Engineer: The target is heat stress transcription factor A-4a from Raphanus sativus.

Target sequence: MVHEYPKGLCSFYSDIYEVVDDPSLDSIISWSKSNKGFVIWNPQELIEKRIVSRFFCRELSQFISDVELFGFRRVKGSKHMKFTNANFVRGQPDLLKKMQSETSFARFKKRRRAARAKAQVEERLQRLQI

Starting nanobody, numbered sequentially like the target: QVQLVESGGGLVQTGGSLRLSCAASGRTQYIFSMGWFRQAPGKEREFVSSINFNDGSTFYANSVKGRFTISRDNAKNTVYLQMNSLKAEDTAVYYCAAPFFGVGGVDNEELYEYWGQGTQVTVSS

Structure prediction before any mutation:
Amino acid sequence: MVHEYPKGLCSFYSDIYEVVDDPSLDSIISWSKSNKGFVIWNPQELIEKRIVSRFFCRELSQFISDVELFGFRRVKGSKHMKFTNANFVRGQPDLLKKMQSETSFARFKKRRRAARAKAQVEERLQRLQI
Amino acid sequence: QVQLVESGGGLVQTGGSLRLSCAASGRTQYIFSMGWFRQAPGKEREFVSSINFNDGSTFYANSVKGRFTISRDNAKNTVYLQMNSLKAEDTAVYYCAAPFFGVGGVDNEELYEYWGQGTQVTVSS
């Protein structure tokens, strides 16, 4: 079934949603039990079936890096590679635009905090007149 | 990882024209906008122009409207800034920039994650 996606959505989000939601791929990659994330069951098959190349990746490590860059958090302690985001929800593709916006804003906030911290360190060093 | 490289800067007389280019390379498949900023000596860096790749929308600082035109070449991931009727106050280092993904903040430089090294434009009388 073709899902209707919000206007202005980066294709990473629609592509990952379609891959996870495709029942023919469930033995390789599927929704998590909570329906709020996904699990990679068979990383080798991701490469062999050219799923990672759909995301312009040649290697699994590049794909995993992109997954995290686009706002997924890797679940610690899971036997399989499991990823989650509160706005990546089965049956709710409308939330993907919110996922995109929140990810972009979080990266902006990190840069702003880093810039402020650097400026404060430089100001203190000037006051010491070393 | 995305790398941006500006070119086309140089020395030009007032009233003249220059065309700047910005070539994007690396993981560019999710870049959907690019912008130009400039910084004159002793001044804050300021917005010049940007383009939204999704709908072709363009934006300009008031100081350059009608004189500068931003455009792009989809095939080469390259954005251009055509600068006409150049003035002495256009003298600056020109930077291209791109957000991590999506369309960025138009004129808010803090929403642009990737930046080029800059190219010098000098406008002489």

Analyst: The structures and effects on binding here come from a prediction model, so they are presumably reasonable guesses, but none is measured.

Engineer: The first round is F100L+F101L, in the binder's CDR3. F100 rests against target L69 and R107, and F101 against target Y13, F70, Q100 and T103. Gain, loss or no change?

Analyst: A predicted loss, with no reliable pose. Shrinking both rings at once may leave too little surface to anchor this loop. The starting design remains the template.

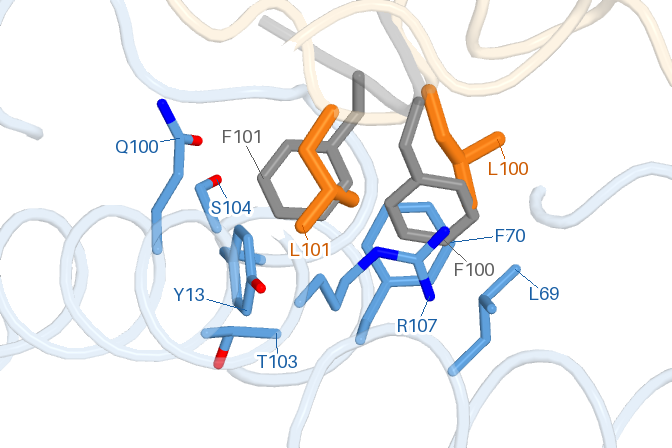
F100L+F101L near target Y13, L69, F70 and R107, with old side chains gray, new ones orange and target residues blue. Dashes in these pictures mark polar contacts in a single prediction; the text counts only contacts that most of the models share.

Engineer: Next is Y30E+F101H+Y112R. Y30, in CDR1, lies against target C10, F12, F56 and F70, F101 is as before, and CDR3's Y112 only grazes target R111. Keep or toss?

Analyst: Toss; predicted binding is far worse, and the binder has no dependable placement. A charge among those target phenylalanines is probably costly, though the other mutations could contribute.

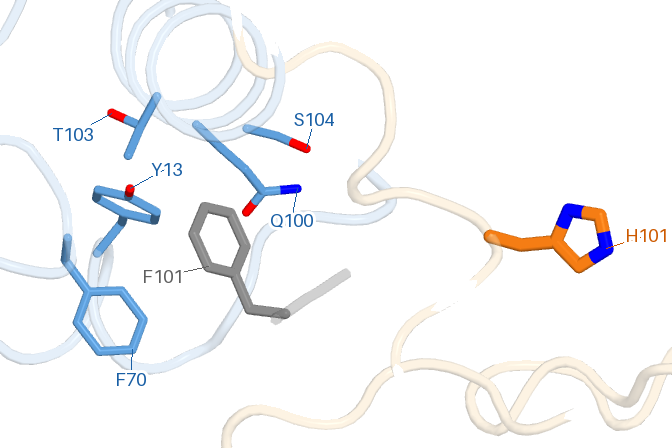
F101H, overlaid on the template's pose, near target Y13, F70, Q100 and T103.

Engineer: In CDR3, F100 touches target L69 and R107, E110 and L111 both touch target F108, and E110 has a backbone hydrogen bond to target R111. Will F100L+E110L+L111W let the binder engage more strongly?

Analyst: Yes, far more strongly in the model, and this becomes the template. L100 retains target L69. L110 keeps the backbone bond and lies along target F108, R111 and R112, while W111 covers target S104, F105 and F108. More nonpolar cover on this helix plausibly helps, since even arginine stems offer a greasy surface, but the three mutations share the credit.

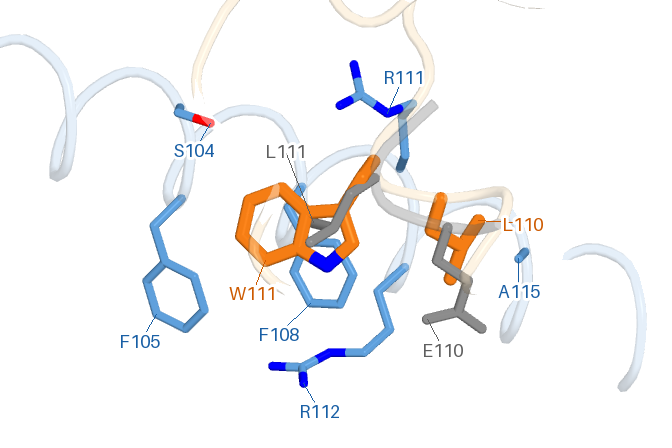
E110L+L111W near target S104, F105, F108, R111 and R112.

Engineer: I31L+L110E+W111F alters those two helix contacts, plus CDR1's I31, which has no lasting contact. Which way does binding go?

Analyst: A large predicted loss. L31 still has no stable partner, E110 keeps only target F108 and the backbone bond, and F111 makes no consistent contact. The reduced cover on the helix is the likely cause.

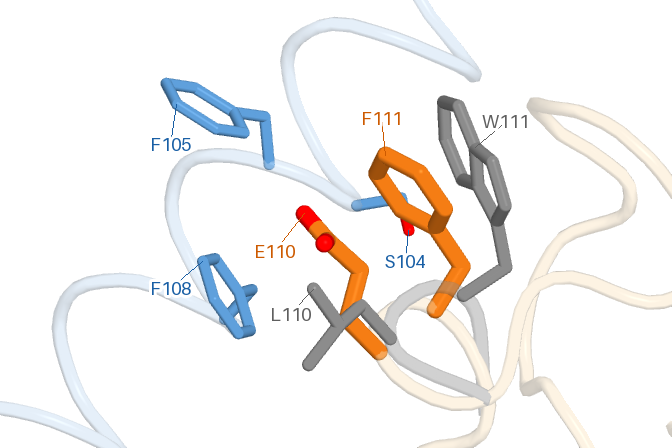
L110E+W111F near target S104, F105 and F108, with the template overlaid on the new pose.

Engineer: Now T28A+Q29R+L110A. In CDR1, T28 has no regular partner and Q29 leans on target F56. L110 spans target F108, R111 and R112. Is this one to keep?

Analyst: Toss it; modelled binding worsens greatly. A28 stays uninvolved, R29 still meets target F56, and W111 gains a backbone bond to target R111. A110 keeps its own backbone bond and target F108, but stops packing against the arginines. Alanine may be too short, although it isn't tested alone.

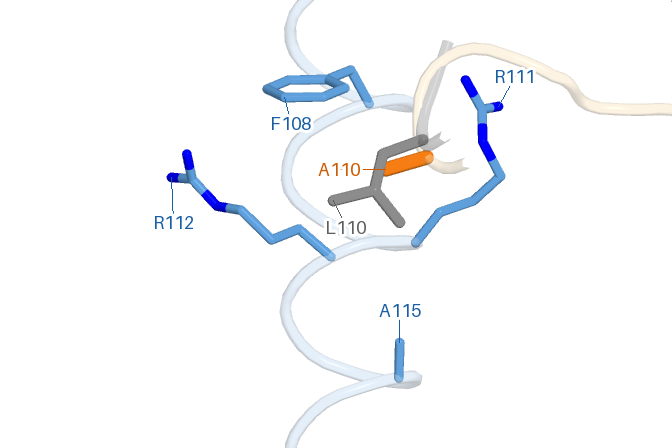
L110A near target F108, R111 and R112.

Engineer: In this template, Y30 touches target C10, F12 and F70, F101 touches target F70, Q100, T103 and S104, and L110 sits as before. Does Y30R+F101Y+L110I strengthen the hold?

Analyst: No, the expected hold is far weaker, without a trustworthy pose. A charge at 30, a hydroxyl at 101 and earlier branching at 110 could each disturb a close fit.

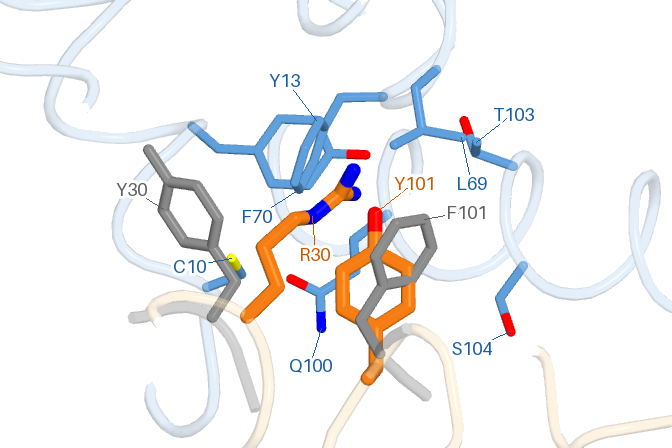
Y30R+F101Y, overlaid on the template's pose, near target C10, Y13, F70 and Q100.

Engineer: Y30R+Y112L replaces the same CDR1 tyrosine and the one brushing target R111. Gain, loss or neither?

Analyst: A large computed loss, again with no settled pose. Every charged replacement of Y30 so far accompanies this result, suggesting that the nonpolar patch around target F12 and F70 prefers a ring. Other mutations always come along, however.

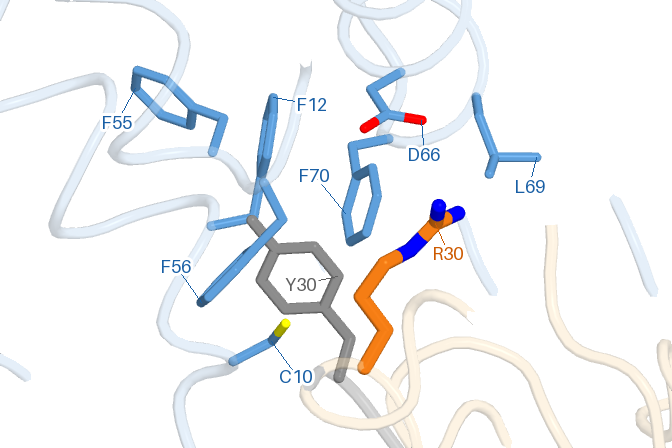
Y30R, overlaid on the template's pose, near target C10, F12, F56 and F70.

Engineer: Q29 rests on target F56, and W111 on target S104, F105 and F108. Keep or toss Q29E+W111Y?

Analyst: Toss; binding is predicted to fall sharply. The binder shifts, with E29 still at target F56 and Y111 reaching only target F108. A single ring may be unable to span what tryptophan covers, though the new charge could also matter.

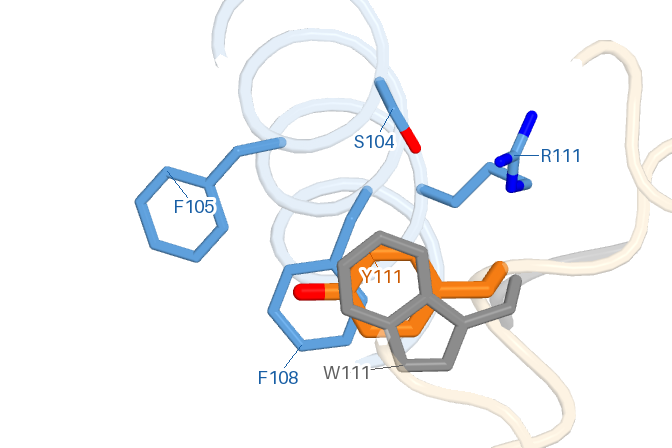
W111Y near target S104, F105, F108 and R111.

Engineer: Will W111M alone, at that same three-residue patch, make the binder engage more strongly?

Analyst: No, far less strongly, by prediction. M111 holds target F108 but gives up S104 and F105. This isolates the position: being hydrophobic seems insufficient without tryptophan's broad, rigid face.

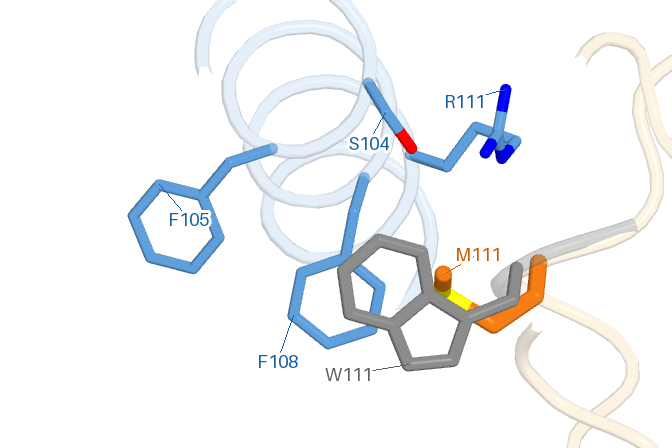
W111M near target S104, F105, F108 and R111.

Engineer: Then R27Q+F101I+G102A. CDR1's R27 forms a salt bridge with target D66. F101 sits against target F70, Q100, T103 and S104, and neighboring G102 bonds through its backbone to target S104. Gain, loss or no change?

Analyst: A large loss in the model, which cannot place the binder reliably. Glutamine cannot form the salt bridge, and the other mutations may reshape CDR3, but their effects can't be separated.

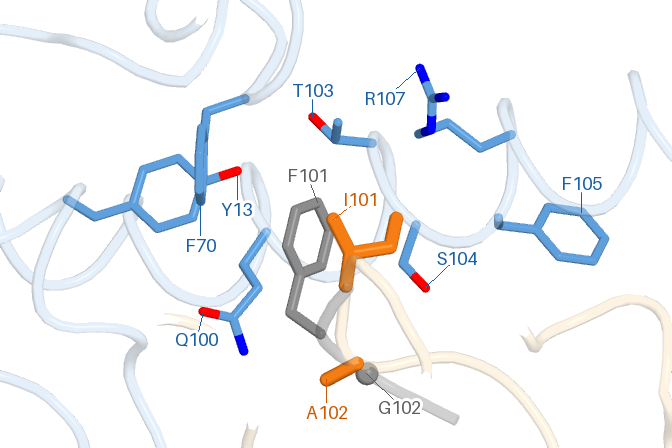
F101I+G102A, overlaid on the template's pose, near target F70, Q100, T103 and S104.

Engineer: F101L+G102P changes those same CDR3 residues, with the same starting contacts. Keep or toss?

Analyst: Keep; predicted binding improves, giving a new template. L101 retains the old partners and adds target Y13. P102 keeps the backbone bond and packs against target Q100, while L100 now reaches target F70. Proline may stiffen the loop in a shape that seats both leucines. The same leucine pair fares worse in the first round, without P102, L110 and W111, so context appears to matter.

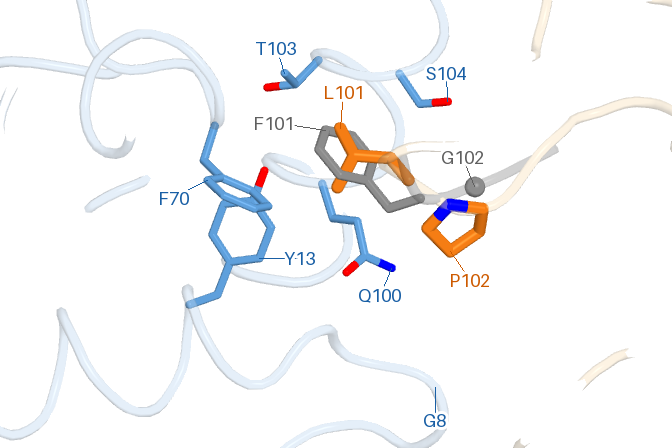
F101L+G102P near target Y13, F70, Q100, T103 and S104.

Engineer: L101 now contacts target Y13, F70, Q100, T103 and S104. W111 covers its usual patch and has a backbone bond to target R111. Does L101F+W111R tighten the interaction?

Analyst: No, it is modelled as weaker. F101 keeps those partners and adds target R107, and R27 gains a hydrogen bond to target F56's backbone. But the binder's new R111 trades the helix for a salt bridge with target E4, and P102 loses its bond to target S104. The added contacts apparently don't repay those losses.

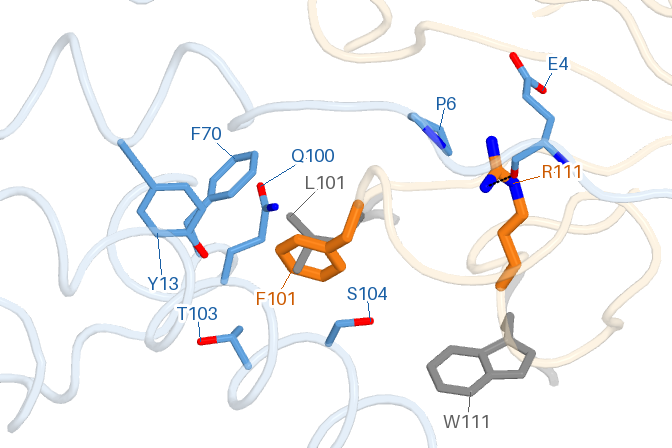
L101F+W111R near target E4, Y13, F70 and S104.

Engineer: Next comes Q29V+W111L+Y112E. Q29 touches target F56 and bonds to target F55's backbone, W111 sits on the helix, and Y112 skims target R111. What is the effect?

Analyst: A large predicted loss, with the pose uncertain. Valine's side chain cannot hydrogen-bond, and leucine is much smaller than tryptophan. The latter fits the other replacements of W111, without proving the cause here.

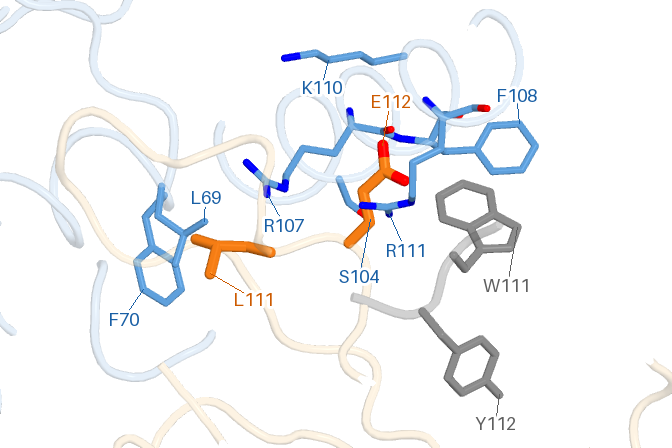
W111L+Y112E, overlaid on the template's pose, near target S104, R107, F108 and R111.

Engineer: L101 reaches from target Y13 and F70 to S104, and L110 lies along target F108, R111 and R112. Is L101S+L110Y a keep or a toss?

Analyst: A toss; computed binding worsens. Y110 retains its contacts and adds target A115, binder N108 meets target F108, and R27 bonds to target F56's backbone. However, S101 keeps only target Q100 and a hydrogen bond to S104, while P102 loses its own bond there. Vacating the nonpolar site at 101 probably outweighs the additions, so tyrosine at 110 remains an open question.

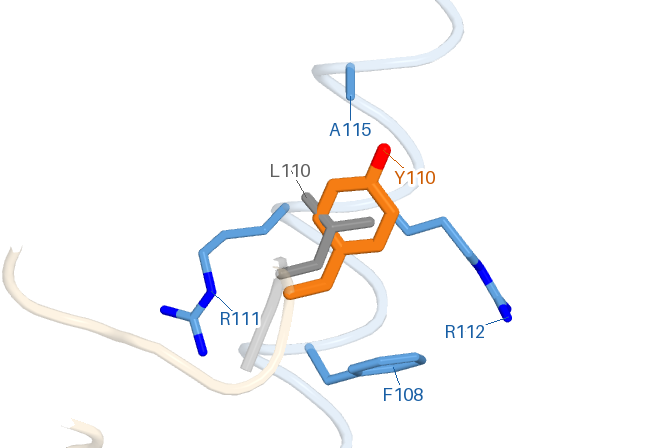
L110Y near target F108, R111, R112 and A115.

Engineer: E113, in CDR3, forms salt bridges with target R107 and R111. Will E113D let the binder engage more strongly?

Analyst: Yes, the prediction is stronger binding, and it joins the template. D113 keeps both bridges. In CDR1, R27 gains a bond to target F56's backbone and Y30 packs against F56, while Q29 loses its bond to target F55. The shorter acid may hold the same charge pairing with less flexibility, though the contacts don't clearly explain the gain.

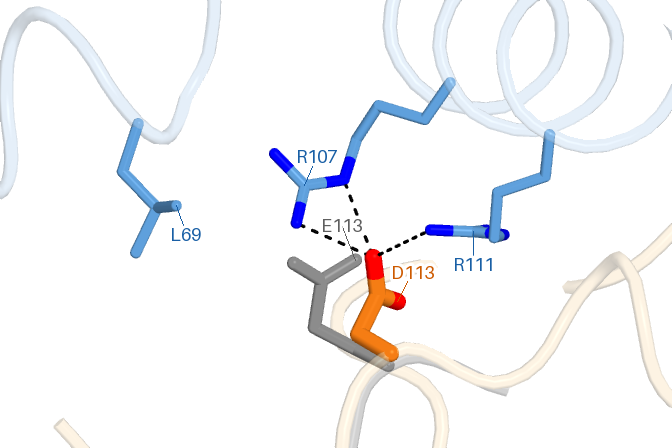
E113D near target L69, R107 and R111.

Engineer: R27 now pairs with target D66 and bonds to the backbones of target F55 and F56. Y112 still has only a glancing contact with target R111. Gain, loss or no change from R27Q+Y112Q?

Analyst: A large expected loss, with no convincing pose. Removing arginine's charge and reach is a plausible cause. Yet every variant replacing Y112 also lacks a reliable pose, so that tyrosine might support the binder's own loop.

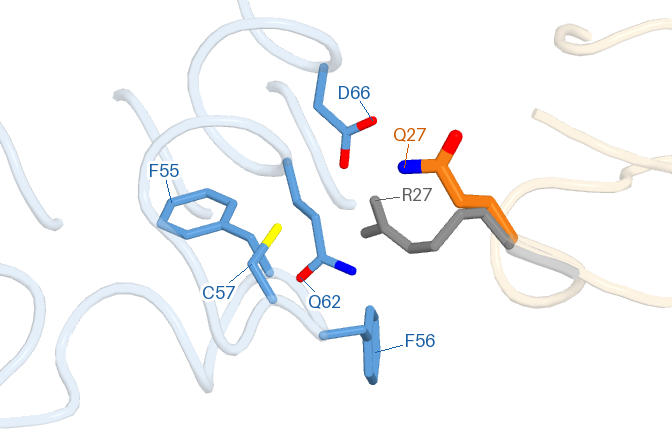
R27Q, overlaid on the template's pose, near target F55, F56 and D66.

Engineer: R27L alone changes that same arginine, with its salt bridge and hydrogen bonds. Keep or toss?

Analyst: Toss; predicted binding worsens. L27 merely rests against target D66, the polar links disappear, and Y30 loses contact with target F56. The arginine seems to secure CDR1 in a way leucine cannot.

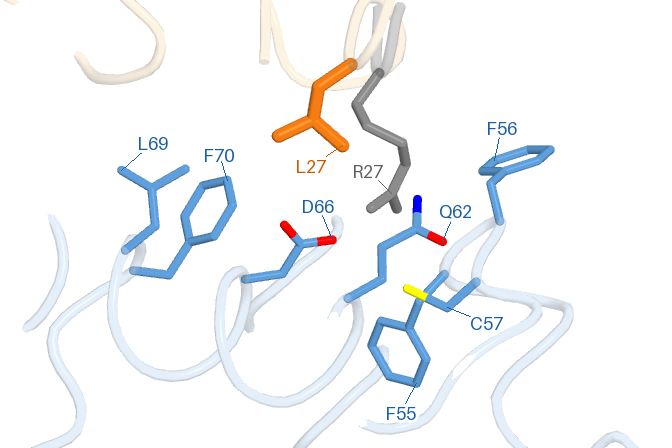
R27L near target F55, F56 and D66.

Engineer: Which design is best overall?

Analyst: The template carrying F100L+F101L+G102P+E110L+L111W+E113D. It is predicted to bind far better than the start, with a confidently modelled interface.

Final sequence: QVQLVESGGGLVQTGGSLRLSCAASGRTQYIFSMGWFRQAPGKEREFVSSINFNDGSTFYANSVKGRFTISRDNAKNTVYLQMNSLKAEDTAVYYCAAPLLPVGGVDNELWYDYWGQGTQVTVSS

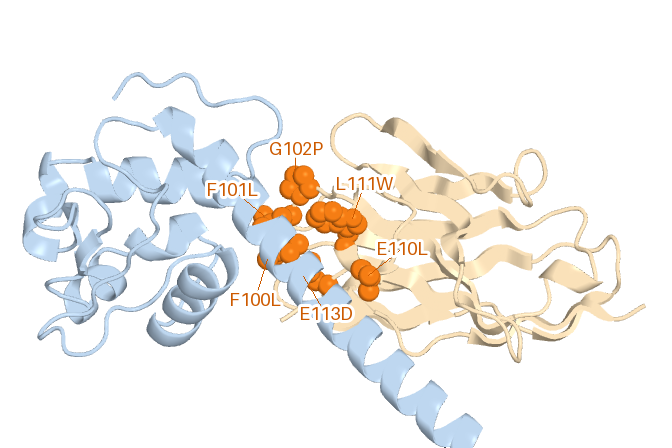
The final complex, with the target pale blue, the binder pale orange and side chains differing from the start as orange spheres.

Engineer: What does this target want from a binder?

Analyst: The predictions favor nonpolar packing flanked by charge pairs. In CDR3, they favor tryptophan at 111 across target S104, F105 and F108, and leucine at 110 along target F108, R111 and R112. Leucines at 100 and 101, together with proline at 102, suit the site around target Y13, L69, F70 and Q100. Aspartate at 113 is preferred over glutamate against target R107 and R111. In CDR1, they favor arginine at 27 for target D66 and the nearby backbone, and retaining Q29 on target F56 and Y30 among the target's phenylalanines.

Single mutations support the choices at 27, 111 and 113, while the rest are inferred from combinations. The predictions argue against replacing W111 or neutralizing R27 and, less firmly, against charge at 30, a small polar residue at 101, alanine or glutamate at 110, and disturbing Y112.